User: The target is thioredoxin from Bacteria candidate phyla: MLEAISKTNFKNEVLQNPNLVLVDYWSPTCGPCDLYNEVLGNYKNPKITNLKVYKVNVDEEIELADQEQILVLPTTKIYAAGQCLKTILGVQNKTDLDTILEKLRLG
The starting minibinder is: QWYRFRVMAKRPKKGTLPVILSIDENPNIVIEPAEGYEGEELSEEEKERIWRILRKKAERLREMLKENPADLSQIHVKINV

Predicted structure:
């Protein structure tokens, strides 16, 4: 089950996390988002230690979505240590996520 | 690449305003009213505010799509105004 996050804990759980954090920005009115949430909820990659995967409902978190400049759904943002390292538009499969995350880990 | 989106621009407490965004890789951005608006007539001041926000966000969207080309069948555009 993909853990939801809100404006109240975004700074602590995402921006202040030294490890890779993947955030899925989605909406209940976004058709492709349902399938992508399932992919991310089952996502595992043993090469990426301490990876956290969260979702943000942009219909509920309007201010956070504006802060993070979300205009396209689904949007995946990958953070580490207070920096957004990558923004990805649209649905991604496991193979593509593996490639992206492993490259960002630098290892 | 030409993108053409029907977008339901969400206005807090006032419902949505349907628009068509037409964007290409060169600087063209066209924003047009779309059919289906059922709200009260907008004042000139409110129209100006909404179009200003839409233009700024459409410019940002164009830059995002240049950096991250996307399959239109796999995305939805969501804009709050």
């Amino acid at each position: 089950m993909l853990e939801a996050i809100s404006k109240t804990n975004f700074k602590n759980e995402v921006l202040q996390n030294p490890n890779l954090v993947l955030v899925d920005y989605w909406s209940p009115t976004c058709g492709p988002c349902d399938l992508y949430n399932e992919v991310l909820g089952n996502y595992k990659n043993p090469k990426i230690t301490n990876l956290k995967v969260y979702k943000v409902n942009v219909d509920e978190e309007i201010e956070l979505a504006d802060q993070e400049q979300i205009l396209v759904l689904p949007t995946t943002k990958i953070y580490a240590a207070g920096q957004c390292l990558k923004t990805i538009l649209g649905v991604q499969n496991k193979t593509d996520l593996d490639t992206i995350l492993e490259k960002l880990r630098l290892g | 690449q030409w993108y053409r989106f029907r977008v339901m621009a969400k206005r807090p407490k006032k419902g949505t305003l349907p628009v068509i965004l037409s964007i290409d890789e060169n600087p063209n951005i066209v924003i047009e009213p779309a059919e289906g608006y059922e709200g009260e007539e907008l004042s000139e001041e409110e129209k100006e505010r909404i179009w200003r926000i839409l233009r700024k966000k459409a410019e940002r969207l164009r830059e995002m799509l240049k950096e991250n080309p996307a399959d239109l069948s796999q995305i939805h555009v969501k804009i709050n105004v």
Where do they meet?

Expert: The binder's first helix lies across the target's Leu71 and Leu89, with binder Lys57 forming a salt bridge to target Asp66. A binder loop runs alongside target residues 71 to 73, making backbone hydrogen bonds and reaching Cys30 and Asp59. All structures and outcomes here are computed, and none has been confirmed by experiment.

User: The first round changes binder valine 7 to leucine. What happens?

Expert: Val7 sits in the first strand, with no steady target contact. The substitution brings a large predicted gain and becomes the baseline. Leu7 has no steady contact either, but binder Leu65 and Ala70 now rest against target Leu89. The larger side chain may adjust the binder's internal packing and bring them into place.

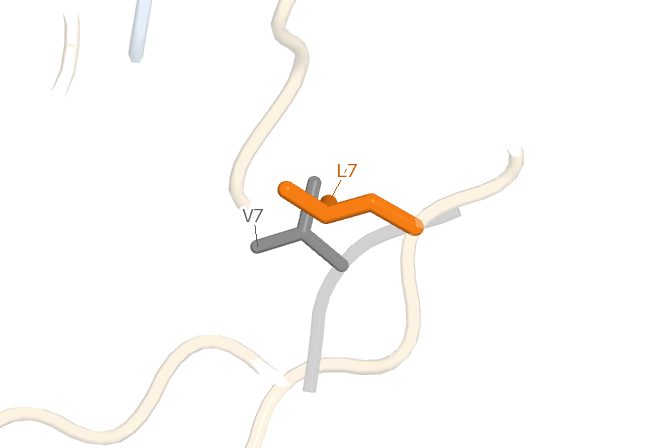
Valine 7 to leucine, with no target residue near enough to draw; close-ups show old side chains gray, new ones orange and target residues blue. Here and below, any dashes link polar atoms that lie close in one sampled model; only those that persist from model to model count as bonds in the text.

User: What about arginine 60 to lysine?

Expert: Arg60, on the helix, hydrogen-bonds to target Gln69 and lies against it and Leu71. Predicted binding is essentially unchanged, so the baseline stays. Lysine keeps the hydrogen bond and the Leu71 contact, suggesting that either long, positive side chain can serve.

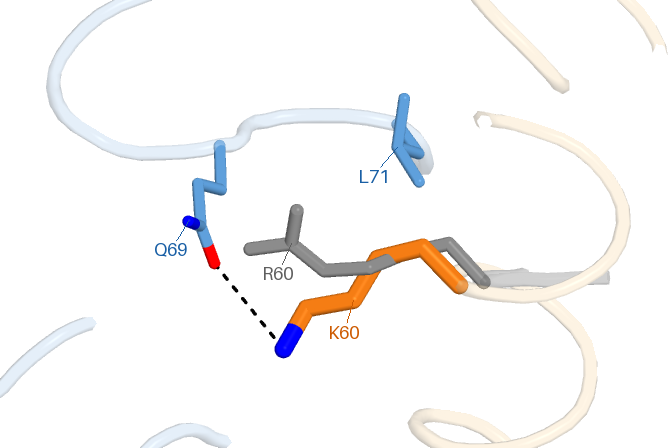
Arginine 60 to lysine, beside target Gln69 and Leu71.

User: And methionine 64 to glutamine with histidine 76 to valine?

Expert: Met64, on the helix, touches target Leu71 and Leu89. His76, in the loop, touches target Cys30 and Leu73 and bonds to Leu73 backbone to backbone. The pair is predicted to bind better and becomes the baseline. Gln64 trades its leucine contacts for a hydrogen bond to the backbone of target Gln69. Val76 keeps the Cys30 contact and backbone bond, and binder Asn68 gains target Thr87. The new bond or valine's compact, nonpolar shape could help, but their effects cannot be separated.

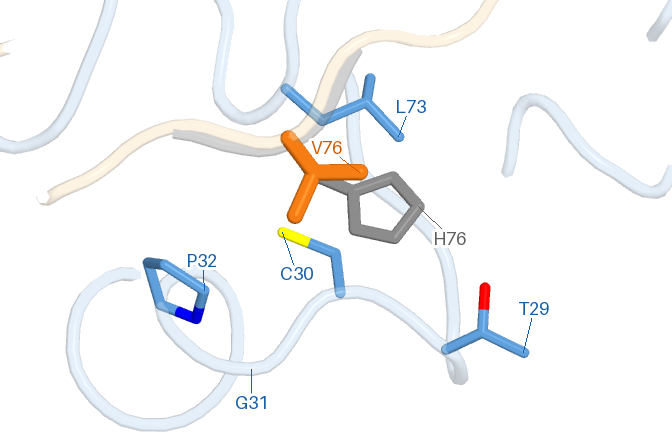
Histidine 76 to valine, near target Cys30, Pro32 and Leu73.

User: How about glutamine 74 to leucine with valine 76 to glutamine?

Expert: In the loop, Gln74 only brushes target Pro32, Leu73, Pro74 and Gly90, while Val76 holds Cys30 and the Leu73 backbone. This pair is predicted to destabilize the complex greatly. Local contacts change little, yet binder Leu65 loses target Leu89 and binder Asn68 loses Thr87. The loop may shift, though either substitution could be responsible.

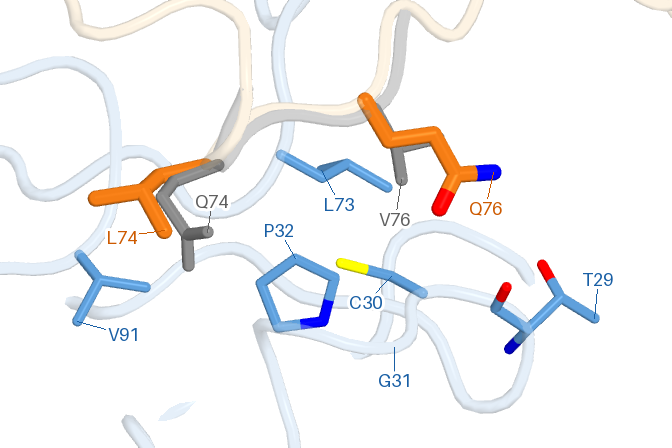
Glutamine 74 to leucine and valine 76 to glutamine, near target Cys30, Pro32 and Leu73.

User: What does alanine 70 to proline do?

Expert: Ala70, in the loop after the helix, rests on target Leu89. The result is a large predicted loss. Proline still touches Leu89, but binder Leu65 and Asn68 lose their respective contacts with target Leu89 and Thr87. The bulkier ring may push these neighbors away.

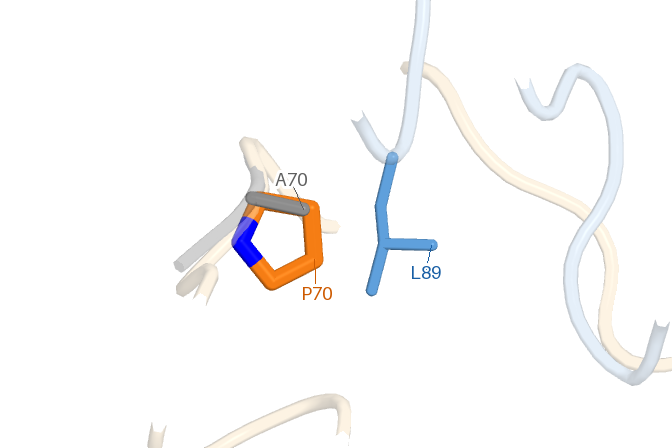
Alanine 70 to proline, against target Leu89.

User: And alanine 70 to leucine?

Expert: Starting again from alanine against target Leu89, this variant is predicted to bind far worse. Leucine keeps that contact, but the same neighboring contacts disappear, and binder Lys78 loses target Val58. Since both a rigid and a flexible replacement fare badly, the likely limit is space.

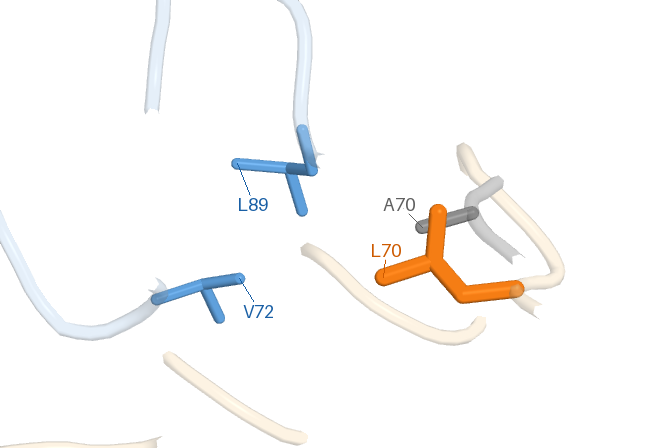
Alanine 70 to leucine, near target Val72 and Leu89.

User: What of leucine 65 to tyrosine with glutamine 74 to histidine?

Expert: Leu65, on the helix, meets target Leu89, and Gln74 grazes the area around target Pro32. The predicted loss is large, and no reliable binding arrangement emerges. Tyrosine might crowd the Leu89 patch, but there are no dependable contacts to show which substitution matters.

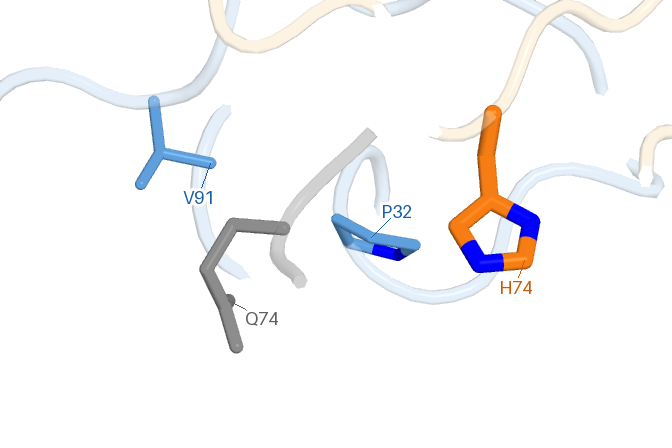
Glutamine 74 to histidine, overlaid on the baseline pose near target Pro32 and Val91.

User: Next is leucine 61 to proline with asparagine 68 to serine.

Expert: Leu61, on the helix, covers target Leu71, while Asn68, in the loop, touches target Thr87 and Leu89. Together the substitutions are predicted to destabilize the complex severely, leaving its geometry uncertain. Proline lacks the backbone hydrogen a helix needs and may distort it, while serine may be too short to reach the target's strand.

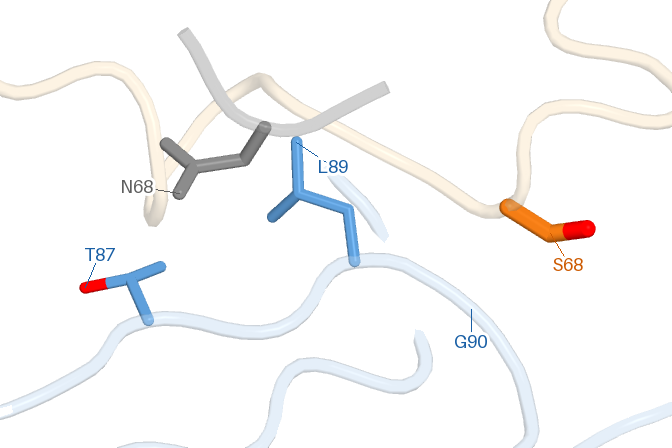
Asparagine 68 to serine, overlaid on the baseline pose near target Thr87 and Leu89.

User: What about arginine 60 to lysine with valine 77 to alanine?

Expert: Arg60 now leans on target Gln69 and Leu71, and the loop's Val77 has only a glancing contact with Leu71. This variant is predicted to bind much more weakly and cannot be placed with confidence. Lysine alone was neutral on an earlier baseline, so suspicion falls on Ala77, which may give the loop too little support.

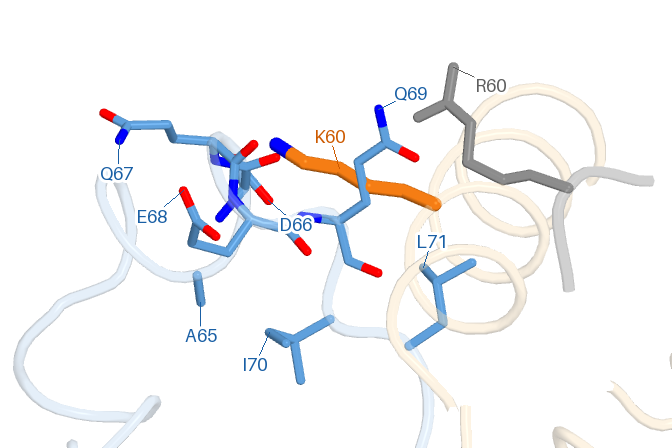
Arginine 60 to lysine, overlaid on the baseline pose near target Asp66, Gln69 and Leu71.

User: And arginine 60 to lysine with glutamine 64 to tyrosine?

Expert: Arg60 touches target Gln69 and Leu71, and Gln64 bonds to the Gln69 backbone. A large predicted loss follows. Lys60 hydrogen-bonds to Gln69 and keeps Leu71, but Tyr64 merely skims Gln69 and Leu89, and binder Asn68 loses target Thr87. Tyrosine is the likelier cause, as its bulky ring does not replace glutamine's bond.

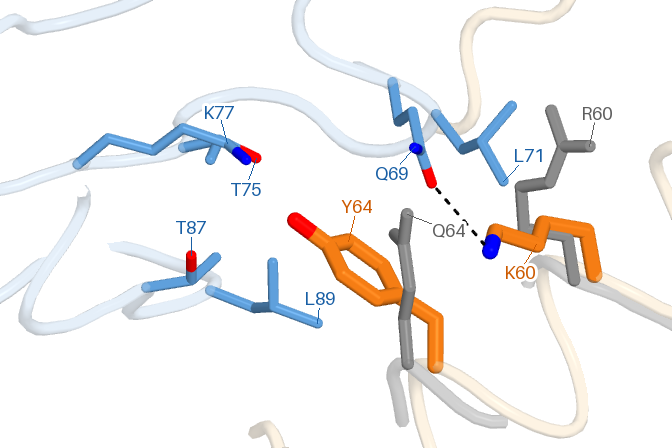
Glutamine 64 to tyrosine and arginine 60 to lysine, near target Gln69, Leu71 and Leu89.

User: How does lysine 57 to valine fare with glutamine 64 to tyrosine?

Expert: Lys57, on the helix, pairs with target Asp66 and touches Leu71, while Gln64 holds the target's Gln69 backbone. The design is predicted to bind far worse, with no trustworthy pose. Valine cannot form the salt bridge, but Tyr64 is already suspect, so the cost of losing that charge is unclear.

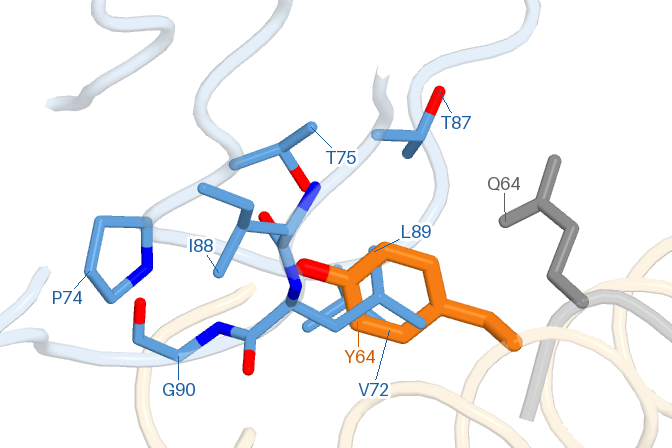
Glutamine 64 to tyrosine, overlaid on the baseline pose near target Val72, Thr87 and Leu89.

User: What happens with isoleucine 79 to phenylalanine?

Expert: Ile79, in the loop, just reaches target Leu71. The prediction is about level, and the baseline is kept. Phenylalanine settles against Leu71, binder Leu61 gains target Val72, and binder Asn80 hydrogen-bonds to target Asp66. However, binder Arg60 and Lys78 lose their respective contacts with target Gln69 and Val58, so the changes may cancel.

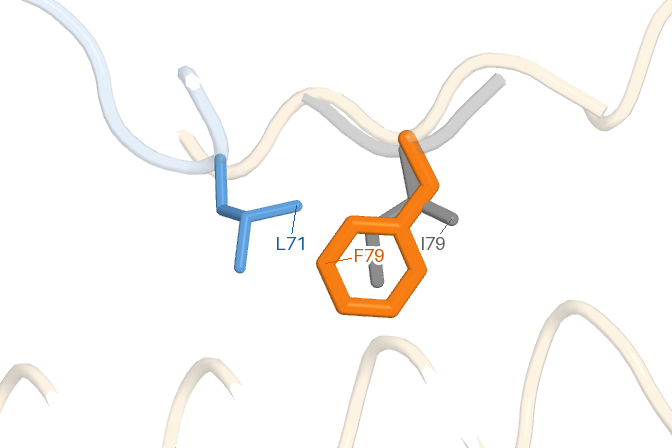
Isoleucine 79 to phenylalanine, beside target Leu71.

User: And lysine 57 to histidine with asparagine 68 to serine?

Expert: Lys57 contacts target Asp66 and Leu71, and Asn68 meets target Thr87 and Leu89. Binding is predicted to be much weaker, and the binder's placement is unresolved. Histidine is shorter and mostly uncharged, so it probably replaces the salt bridge poorly. Ser68 has not been tested alone and could also contribute.

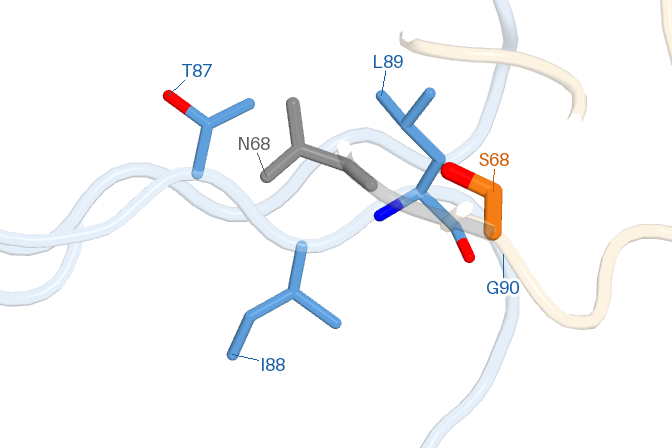
Asparagine 68 to serine, overlaid on the baseline pose near target Thr87, Ile88 and Leu89.

User: What about glutamine 74 to phenylalanine with lysine 78 to tyrosine?

Expert: Gln74 makes only light contacts around target Pro32. Lys78, also in the loop, forms a salt bridge with target Asp59, touches Val58 and Leu73, and bonds to the Leu71 backbone. The pair brings a steep predicted loss, without a credible docked structure. Tyrosine removes the charge facing Asp59, a plausible cause, although every variant altering Gln74 has also fared badly.

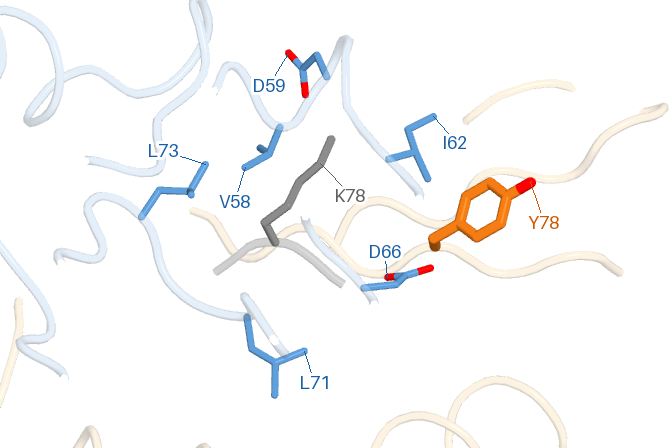
Lysine 78 to tyrosine, overlaid on the baseline pose near target Val58, Asp59 and Leu73.

User: What does isoleucine 75 to glutamate do?

Expert: Ile75, in the loop, sits against target Val72. The substitution is predicted to destabilize the complex sharply, and no dependable pose remains. Burying a negative charge against this nonpolar surface is probably costly.

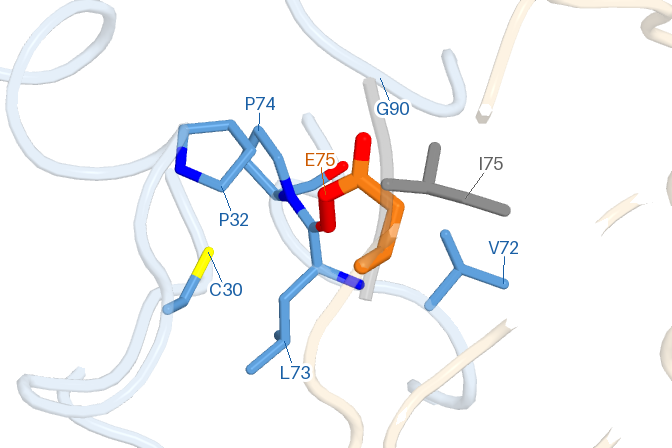
Isoleucine 75 to glutamate, near target Pro32, Val72 and Pro74.

User: And glutamine 64 to methionine with proline 69 to alanine?

Expert: Gln64 bonds to the backbone of target Gln69, and the binder's loop residue Pro69 grazes target Leu89. This variant is predicted to bind far worse. Met64 regains target Leu71 and Leu89 but gives up the hydrogen bond, and Ala69 has no steady contact. Binder Leu65 and Asn68 also lose target Leu89 and Thr87, respectively. The missing bond, a looser loop without proline, or both may be responsible.

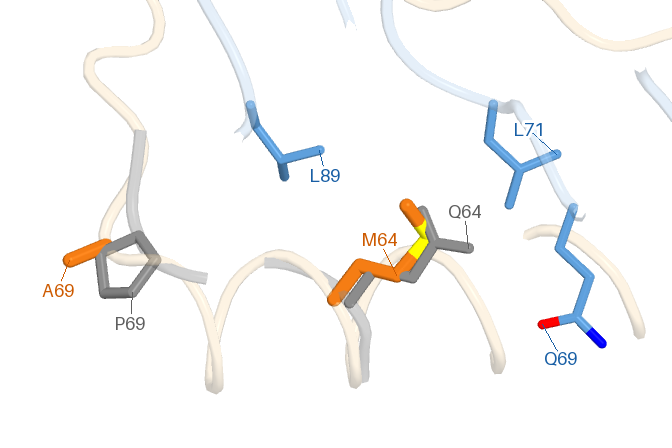
Glutamine 64 to methionine and proline 69 to alanine, near target Gln69, Leu71 and Leu89.

User: Which design is best overall?

Expert: The baseline from the third round is predicted to bind far more tightly than the start, with a confidently modelled interface. It carries valine 7 to leucine, methionine 64 to glutamine and histidine 76 to valine: QWYRFRLMAKRPKKGTLPVILSIDENPNIVIEPAEGYEGEELSEEEKERIWRILRKKAERLREQLKENPADLSQIVVKINV

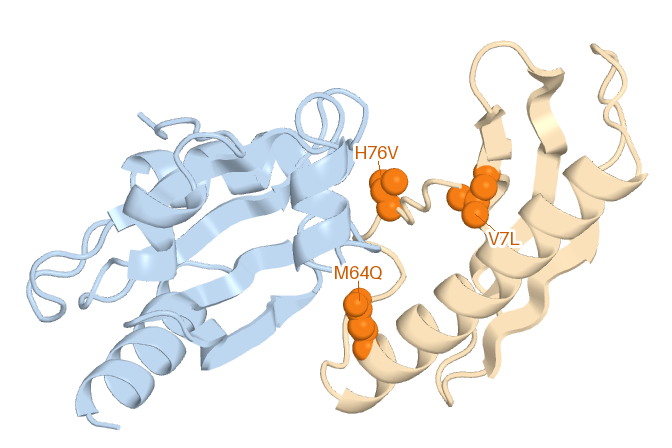
The final complex, with the target pale blue, the binder pale orange and the changed side chains as orange spheres.

User: So what does this target want from a binder?

Expert: The predictions favor nonpolar cover for the target's Leu71, Val72 and Leu89, supplied by binder Leu61, Ile75 and Leu65, with a small alanine at 70. Leucine is preferred over valine at binder position 7, apparently through an indirect effect. The binder's loop should keep its backbone bonds to target Leu71 and Leu73, with compact Val76 against target Cys30.

Around that core, the favored design has binder Lys57 and Lys78 facing target Asp66 and Asp59, Gln64 bonding to the target's Gln69 backbone, and Asn68 reaching target Thr87. The support for these residues and for Leu61, Leu65 and Val76 comes from paired substitutions, so their individual importance is uncertain. Arginine or lysine appears acceptable at binder position 60, as does isoleucine or phenylalanine at 79.

The predictions argue against bulk at binder position 70 and a negative charge at 75. More tentatively, they disfavor tyrosine at 64, proline within the helix, and replacing Gln74 or Val77.